Contacts Between a Nanobody and a U-box Domain, One Mutation at a Time

An arginine on a helix of the target is the most distinctive feature of this site: a long, positively charged side chain that the starting binder meets with two acids, an asparagine and a leucine. Around it lie greasy side chains, including two phenylalanines, and a loop carrying a lysine. The target is a U-box domain-containing protein from Streblomastix strix, and the binder is a nanobody. Structures and binding outcomes here are all computed, and no experiment has yet tested them.

Target sequence: MDPTREECERLQLLCGATHMIMVRPFKAPNGKYYDFINIQNYLGSKNSKAPDGSKLSMRDLKLDEDKQMEIQVFVMEHPNHPLIPKDYHEQMARLMK

Starting nanobody, the first template: QVQLQESGGGLVQAGGSLRLSCAASGSTSGIVLIDWDRQAPGKQRELVATIYSNGNTNYADSVKGRFTISRDNAKNTVYLQMNSLKPEDTAVYYCNALYLDSRDRLYDYWGQGTQVTVSS

Predicted complex (target, then binder):
């Protein structure tokens, strides 16, 4: 059985902007996670405010490599999970190059 | 690595206009955004305007409606059009690029700055 959305949220696998499983998880100072491309698009459209209303700069984000590995393992264990972006593997292939 | 060169600063009367340029060179494809910052004597550096690689923009409240940030991708140049200038806009203006490298590390690159002086 695939984990529920609620369980994915508790495991911090979901982007705070799109609520989909992340490819490139960047961590904000307040501990929230965002997928890089999606938070870039969000901040550009929302006057530098994060989805939770906090002020956020792209400069404050840091790649969380441990979280990225955790997500990769999750995707291997649940390859058809509905919250995996349809282009997840295409994006991962670009990063591996 | 990215190099930034500002130009277009100078002396202008209150109510006038100036257009600043920030020419980017080097490995520019990794640039995520370009900021214009300013620093007046004895004050902290403040963010003025941002343009993202997708074309979206943001402005500080103090310049909203008077300043416009824009980009010419063919020239790798970002502009700051400054209209209705006030003496309080007097500062050194810096462009700054936020760069994402191939290992997903974020770096800042700064220009040398250009002086803008607004006389009353």
């Amino acid at each position: 059985m695939d984990p529920t959305r609620e369980e994915c949220e508790r495991l911090q696998l979901l982007c705070g902007a799109t609520h989909m499983i992340m490819v490139r998880p960047f961590k904000a100072p307040n501990g929230k996670y965002y997928d890089f491309i999606n938070i870039q698009n969000y901040l550009g459209s929302k006057n530098s405010k994060a989805p939770d209303g906090s002020k956020l700069s792209m400069r404050d984000l840091k790649l969380d490599e441990d979280k990225q590995m955790e997500i990769q393992v999750f995707v291997m264990e649940h390859p058809n999970h509905p919250l995996i972006p349809k282009d997840y593997h295409e994006q991962m292939a670009r990063l591996m190059k | 690595q990215v190099q930034l060169q500002e130009s277009g600063g100078g002396l202008v009367q209150a109510g006038g206009s100036l257009r600043l340029s920030c020419a980017a060179s080097g490995s520019t494809s990794g640039i995520v955004l370009i900021d214009w910052d300013r620093q007046a004597p004895g004050k902290q550096r403040e963010l003025v305007a941002t343009i993202y690689s997708n074309g979206n923009t943001n402005y500080a409240d103090s310049v909203k409606g008077r300043f416009t940030i824009s980009r010419d991708n063919a020239k790798n140049t970002v502009y700051l059009q400054m209209n209705s200038l006030k003496p309080e806009d007097t500062a050194v203006y810096y462009c700054n690029a936020l760069y994402l490298d191939s290992r997903d590390r974020l770096y800042d690159y700064w220009g040398q700055g250009t002086q803008v002086t607004v006389s009353s």

Residues are counted sequentially along each chain, not by an antibody numbering scheme. The arginine is the target's Arg59. In the starting model, the binder's Asp35 (CDR1) and Asp108 (CDR3) form salt bridges with it, Asn96 hydrogen-bonds to it, and Leu98 lies against it. Binder residues Val32, Leu100 and Leu106 touch the target's Phe36, while Tyr52 and Asn58 in CDR2 reach the loop around Leu43. Each variant below is compared with the template of the moment, which changes only when a variant ranks higher.

1. The first variant carries the mutation Leu100 to Val, in CDR3. It ranks lower than the template, which stays in place. In the template, Leu100 rests against the target's Phe36, one greasy side chain against another. For Val100 the model finds no placement it can trust, so no replacement contact can be described. Valine is just as nonpolar but smaller, and the lost bulk may leave Phe36 less well covered.

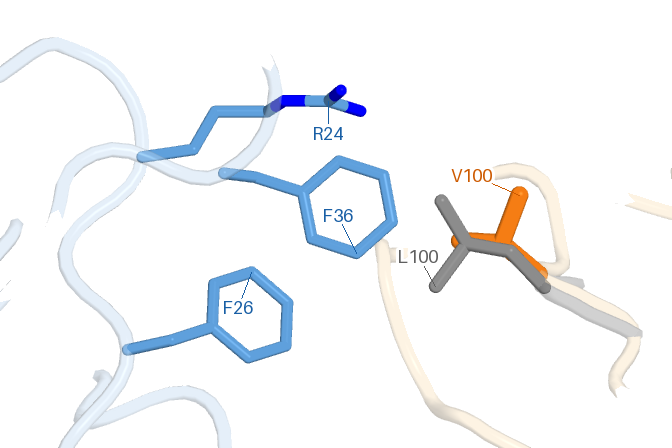
Leu100 to Val, with the old side chain in gray, the new one in orange, and the target's Arg24, Phe26 and Phe36 in blue. Dashes in these pictures mark polar contacts in a single prediction; a bond that most other predictions lack is treated as absent in the text.

2. Next comes Tyr52 to Trp, in CDR2. The modelled interaction gets stronger, and this variant becomes the template. Tyr52 touches Leu43 and Gly44 of the target; Trp52 keeps both and adds Gln40 and Met58. Two contacts disappear elsewhere, Leu33 with Met58 and the Asn58 hydrogen bond to the backbone of Leu43. The larger aromatic surface of tryptophan probably outweighs them.

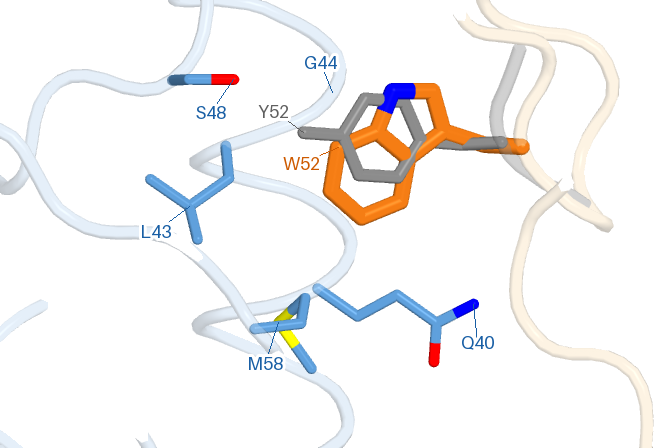
Tyr52 to Trp, shown with the target's Gln40, Leu43, Gly44, Ser48 and Met58.

3. The mutation Asn58 to Val is also in CDR2. It is expected to hurt binding, and the tryptophan variant remains the template. There, the side chain of Asn58 hydrogen-bonds to the backbone of the target's Gly44. The valine has no dependable modelled position. Its side chain cannot form hydrogen bonds at all, which is a likely reason for the drop.

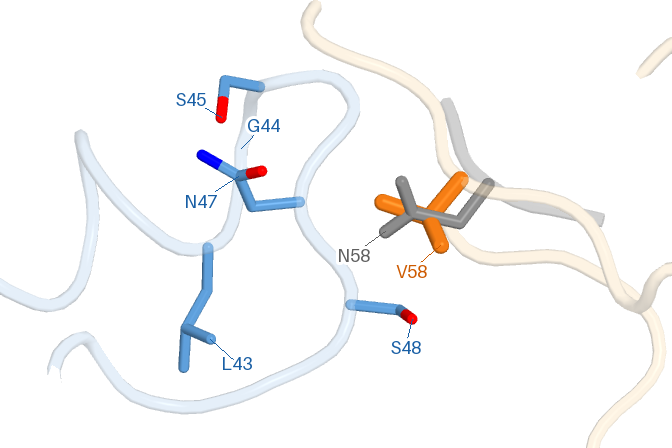
Asn58 to Val, shown with the target's Leu43, Gly44, Ser45, Asn47 and Ser48.

4. Two mutations arrive together: Asn56 to Arg in CDR2 and Leu106 to Phe in CDR3. The pair ranks far higher and becomes the template. Asn56 only grazes the target's Asn41, Gly44 and Ser45, whereas Arg56 lies along Asn41 and hydrogen-bonds to the backbone of Gln40 and Leu43. Leu106 touches Phe36 alone; Phe106 meets Phe26, Phe36, Met58, Arg59 and Leu61. The whole binder also shifts. Asp35 gives up its salt bridge with Arg59 for one with Lys46 and a hydrogen bond to Ser45, and Leu33 now touches Ser45, while Val32 and Ser53 lose their contacts with Gln40. Both new side chains are larger and reach more of the target, which may explain the gain, but the two effects cannot be separated here.

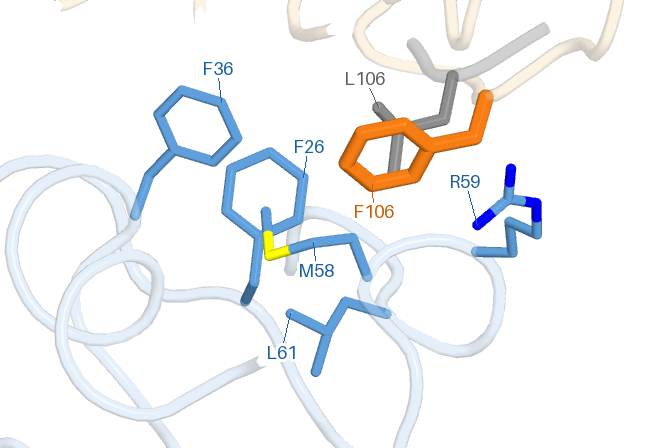
Leu106 to Phe, shown with the target's Phe26, Phe36, Met58, Arg59 and Leu61.

5. In CDR1, the mutation is Leu33 to Phe. It is expected to help, and the template is updated to include it. Both the old and the new side chain rest on the target's Ser45, so the direct contact hardly explains the result. Nearby, Leu47 comes to lie on Lys46, Thr50 hydrogen-bonds to Ser45 and Trp52 also touches Ser45, at the cost of a hydrogen bond between Asn96 and Lys46. The bulkier phenylalanine may help settle these neighbours against the loop.

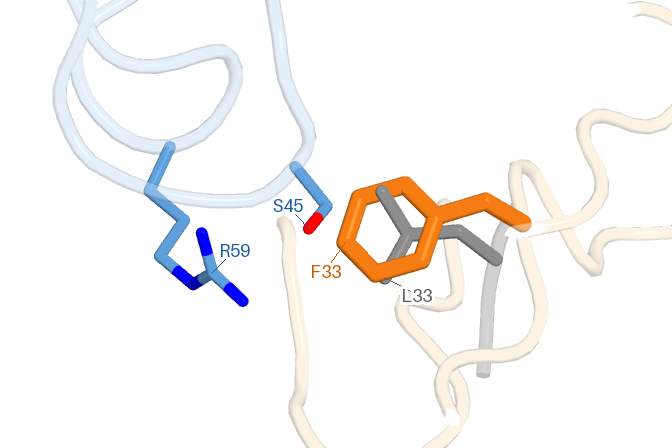
Leu33 to Phe, shown with the target's Ser45 and Arg59.

6. This variant pairs Val32 to Leu in CDR1 with Leu98 to Tyr in CDR3. It ranks far lower, and the template is kept. Val32 makes only light contact with Phe36, Gln40 and Met58 of the target, while Leu98 sits firmly against Met58 and Arg59. Neither replacement can be placed with confidence. Tyrosine is bulkier and more polar than leucine and may not fit the space Leu98 fills, though the pairing leaves open which mutation does the harm.

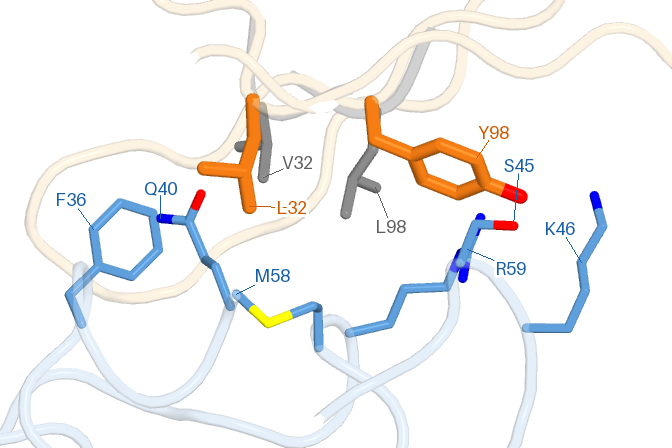
Val32 to Leu and Leu98 to Tyr, the variant laid onto the earlier design's pose, with the target's Phe36, Gln40, Ser45, Lys46, Met58 and Arg59.

7. Position 52 changes again, this time Trp52 to Phe. The modelled interaction gets much weaker, so the tryptophan stays. Trp52 spans Gln40, Leu43, Gly44, Ser45 and Met58 on the target, and the model offers no reliable pose for Phe52 in its stead. Phenylalanine is aromatic too, but smaller, so it probably cannot cover as much of this surface.

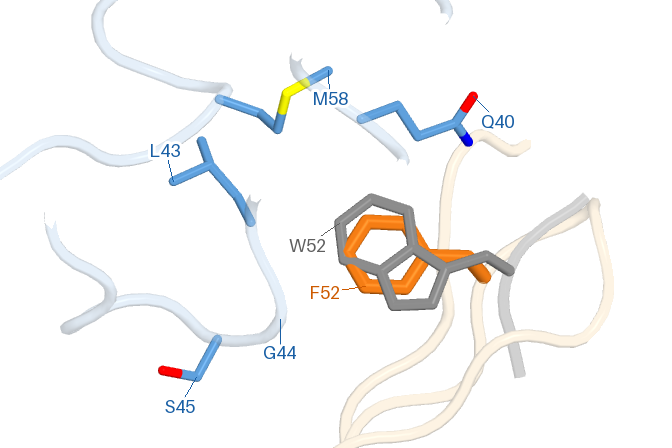
Trp52 to Phe, shown with the target's Gln40, Leu43, Gly44, Ser45 and Met58.

8. Ile34 to Met alters a CDR1 residue. The ranking is essentially unchanged, and the template is retained. Neither isoleucine nor methionine holds a lasting contact with the target, which fits the flat result. The one recorded gain is elsewhere, where the binder's Asp104 now touches Phe26.

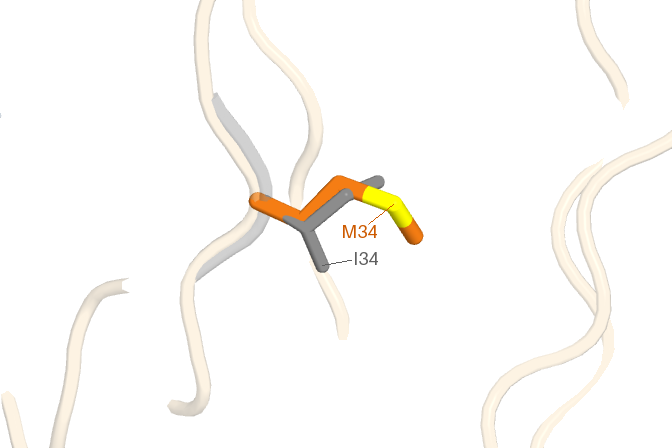
Ile34 to Met, with no target residue close enough to be drawn.

9. Two CDR3 residues become leucine in this variant, Asp104 to Leu and Phe106 to Leu. It ranks far lower and is set aside. Asp104 forms a salt bridge with the target's Arg24 and touches Leu63, but lies near the like-charged Glu65. Leu104 finds greasy company in Phe26, Leu63 and Leu95, and also touches Arg24. Leu106 keeps Phe26, Phe36 and Leu61 but lets go of Met58 and Arg59. The binder shifts as well: Val32 gains Phe36, and Phe33 trades Ser45 for Met58 and Arg59, while Asp35 loses both Ser45 and Lys46. The loss of those polar and charged contacts may account for much of the fall, but the two mutations cannot be judged apart.

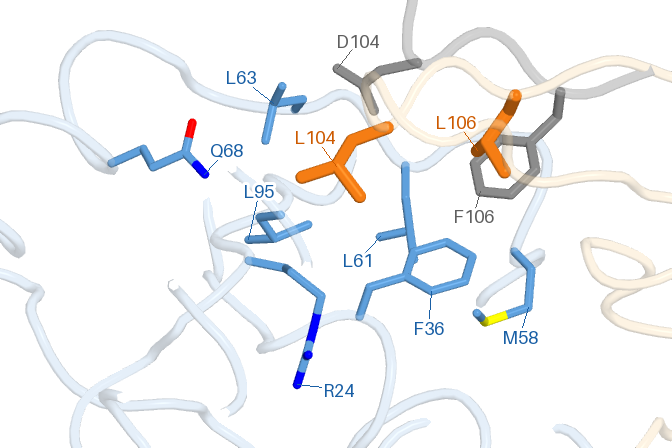
Asp104 to Leu and Phe106 to Leu, shown with the target's Arg24, Phe36, Met58, Leu61, Leu63, Gln68 and Leu95.

10. Asp108 to Leu falls near the end of CDR3. It is expected to hurt badly, and the template does not change. Asp108 forms a salt bridge with the target's Arg59. Leu108 has no trustworthy placement and, being uncharged, could not restore that bridge in any case.

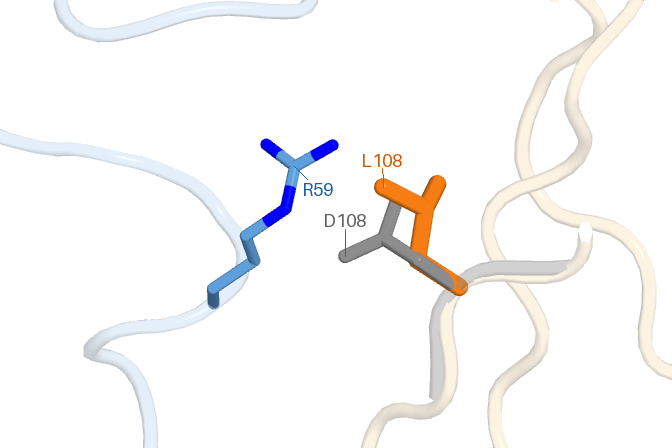
Asp108 to Leu, the variant laid onto the earlier design's pose, with the target's Arg59.

11. The next pair, both in CDR3, is Leu98 to Gln and Phe106 to Val. It ranks far lower, and the template survives. Leu98 covers Met58 and Arg59 of the target; Phe106 covers those two plus Phe26, Phe36 and Leu61. The model commits to no position for either newcomer. One mutation introduces polarity and the other removes aromatic bulk from a largely greasy area, so either could be to blame.

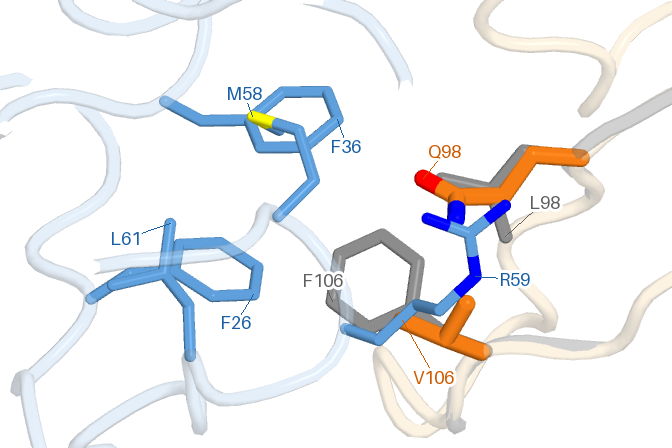
Leu98 to Gln and Phe106 to Val, the variant laid onto the earlier design's pose, with the target's Phe26, Phe36, Met58, Arg59 and Leu61.

12. Asp108 is now replaced by tyrosine, Asp108 to Tyr. The modelled interaction again becomes far weaker, and the aspartate is kept. What is at stake is the same salt bridge with the target's Arg59. Tyr108 has no confident position in the model. Tyrosine is polar and aromatic but normally carries no negative charge, and that missing charge is the likeliest problem.

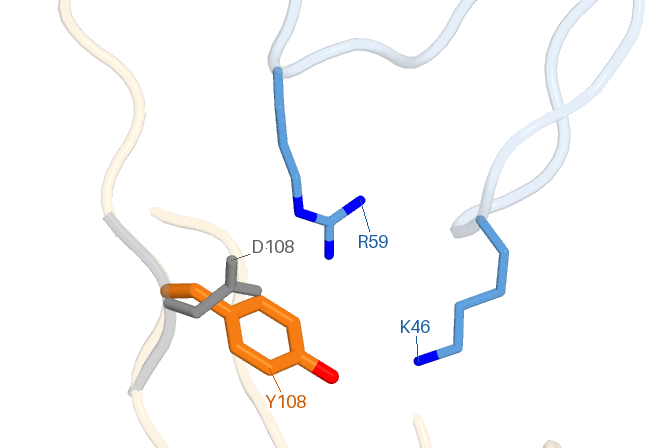
Asp108 to Tyr, the variant laid onto the earlier design's pose, with the target's Lys46 and Arg59.

13. Phe106 to Trp exchanges one aromatic residue for another in CDR3. The variant ranks level with the template, which therefore stands. Trp106 still lies against Phe36, Met58 and Arg59 of the target, but no longer against Phe26 or Leu61. In return, its side chain hydrogen-bonds to the backbone of Met58 and Leu61, and Leu100 picks up Phe26. Gains and losses appear to balance.

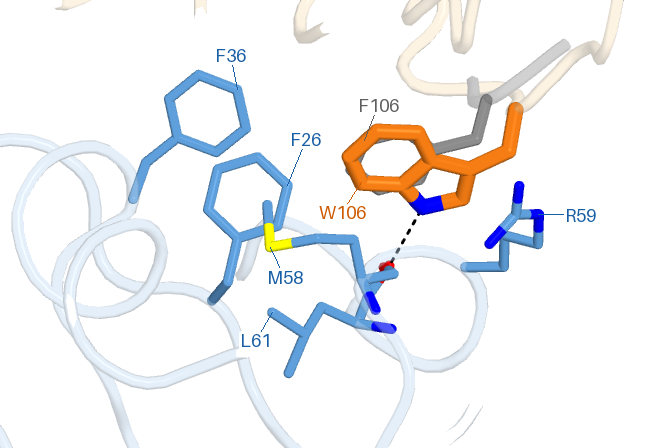
Phe106 to Trp, shown with the target's Phe26, Phe36, Met58, Arg59 and Leu61.

14. The same position is tested once more with Phe106 to Pro. This variant ranks far lower, and phenylalanine is retained. Its contacts with Phe26, Phe36, Met58, Arg59 and Leu61 of the target have no dependable counterpart for Pro106. Proline is small and not aromatic, so it probably cannot fill the space.

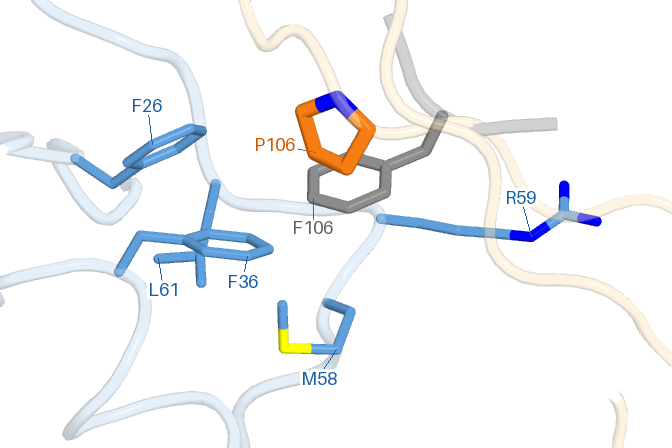
Phe106 to Pro, shown with the target's Phe26, Phe36, Met58, Arg59 and Leu61.

15. Two CDR2 mutations are combined here, Trp52 to Met and Arg56 to Tyr. Together they are expected to hurt severely, and the template holds. Trp52 covers Gln40, Leu43, Gly44, Ser45 and Met58 of the target, while Arg56 touches Asn41 and hydrogen-bonds to the backbone of Gln40 and Leu43. Neither replacement has a pose to rely on. Methionine lacks the broad aromatic surface of tryptophan, and tyrosine lacks arginine's charge and length; their shares of the loss remain unknown.

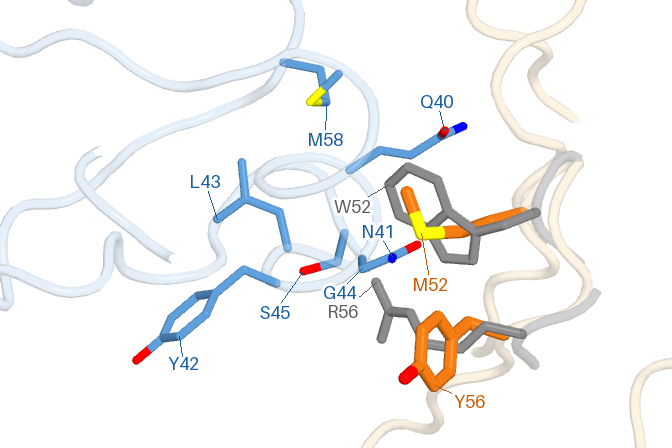
Trp52 to Met and Arg56 to Tyr, shown with the target's Gln40, Asn41, Tyr42, Leu43, Gly44, Ser45 and Met58.

16. This variant joins Leu100 to Ile with Asp104 to Gly, both in CDR3. It ranks higher than the template and replaces it. Leu100 touches only Phe36 of the target, whereas Ile100 touches Phe26 as well. Asp104 gives up its salt bridge with Arg24, and Gly104 retains only faint contact with Arg24, Phe26 and Leu63. Meanwhile, the binder's Arg103 forms a salt bridge with Glu65. Removing a negative charge from beside Glu65 may ease repulsion there, although the contribution of each mutation is unresolved.

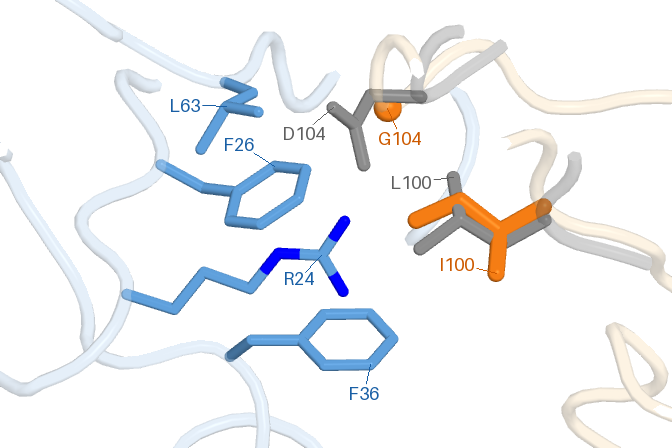
Leu100 to Ile and Asp104 to Gly, shown with the target's Arg24, Phe26, Phe36 and Leu63.

This last variant is the best design overall, predicted to bind far better than the starting nanobody. It differs from the start by Phe33, Trp52, Arg56, Ile100, Gly104 and Phe106.

Final nanobody: QVQLQESGGGLVQAGGSLRLSCAASGSTSGIVFIDWDRQAPGKQRELVATIWSNGRTNYADSVKGRFTISRDNAKNTVYLQMNSLKPEDTAVYYCNALYIDSRGRFYDYWGQGTQVTVSS

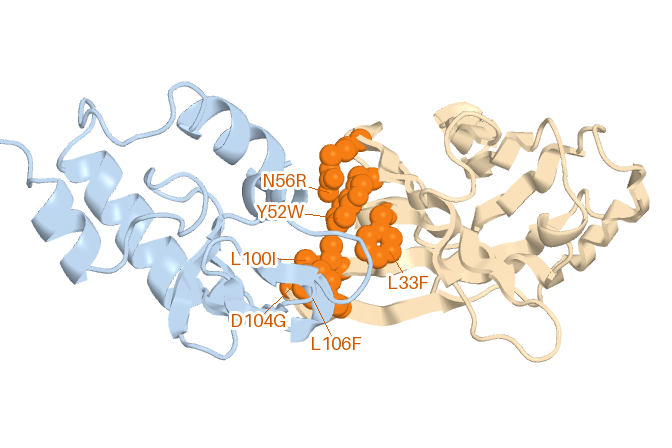
The whole final complex, with the target in pale blue, the binder in pale orange, and the side chains that differ from the start as orange spheres.

What this target wants from a binder, as far as the predictions go, is broad aromatic cover combined with a few well-placed charges. Position 52 favors tryptophan, which ranks above both tyrosine and phenylalanine in direct comparisons as it spans Gln40, Gly44 and Met58. Position 106 favors a large aromatic residue over Phe36, Met58 and Arg59: phenylalanine and tryptophan rank alike, and proline fails on its own. Leucine and valine there appear only in losing pairs, so the evidence against them is weaker.

Charge matters most clearly at position 108, where aspartate faces Arg59 and neither leucine nor tyrosine is tolerated. Asp35, which pairs with Lys46 in the final model, looks useful too but is never mutated. Arg56 suits the exposed backbone of Gln40 and Leu43, although it is only ever tested alongside another change.

Position 33 favors phenylalanine over leucine beside Ser45. Position 100 calls for a nonpolar side chain larger than valine; leucine serves, and isoleucine does well in company with Gly104. Leucine at 98 is best left alone, since both variants that alter it fall sharply, though each carries a second mutation. Asn58 ranks above valine in an early template, but its contact is absent from the final interface, so that lesson may not carry over. At position 104, glycine succeeds and leucine fails, each in a pair, which leaves the residue's own role open. The predictions therefore favor keeping the acid opposite Arg59 and the large aromatics at 52 and 106, and avoiding small or poorly matched replacements at any of these three positions.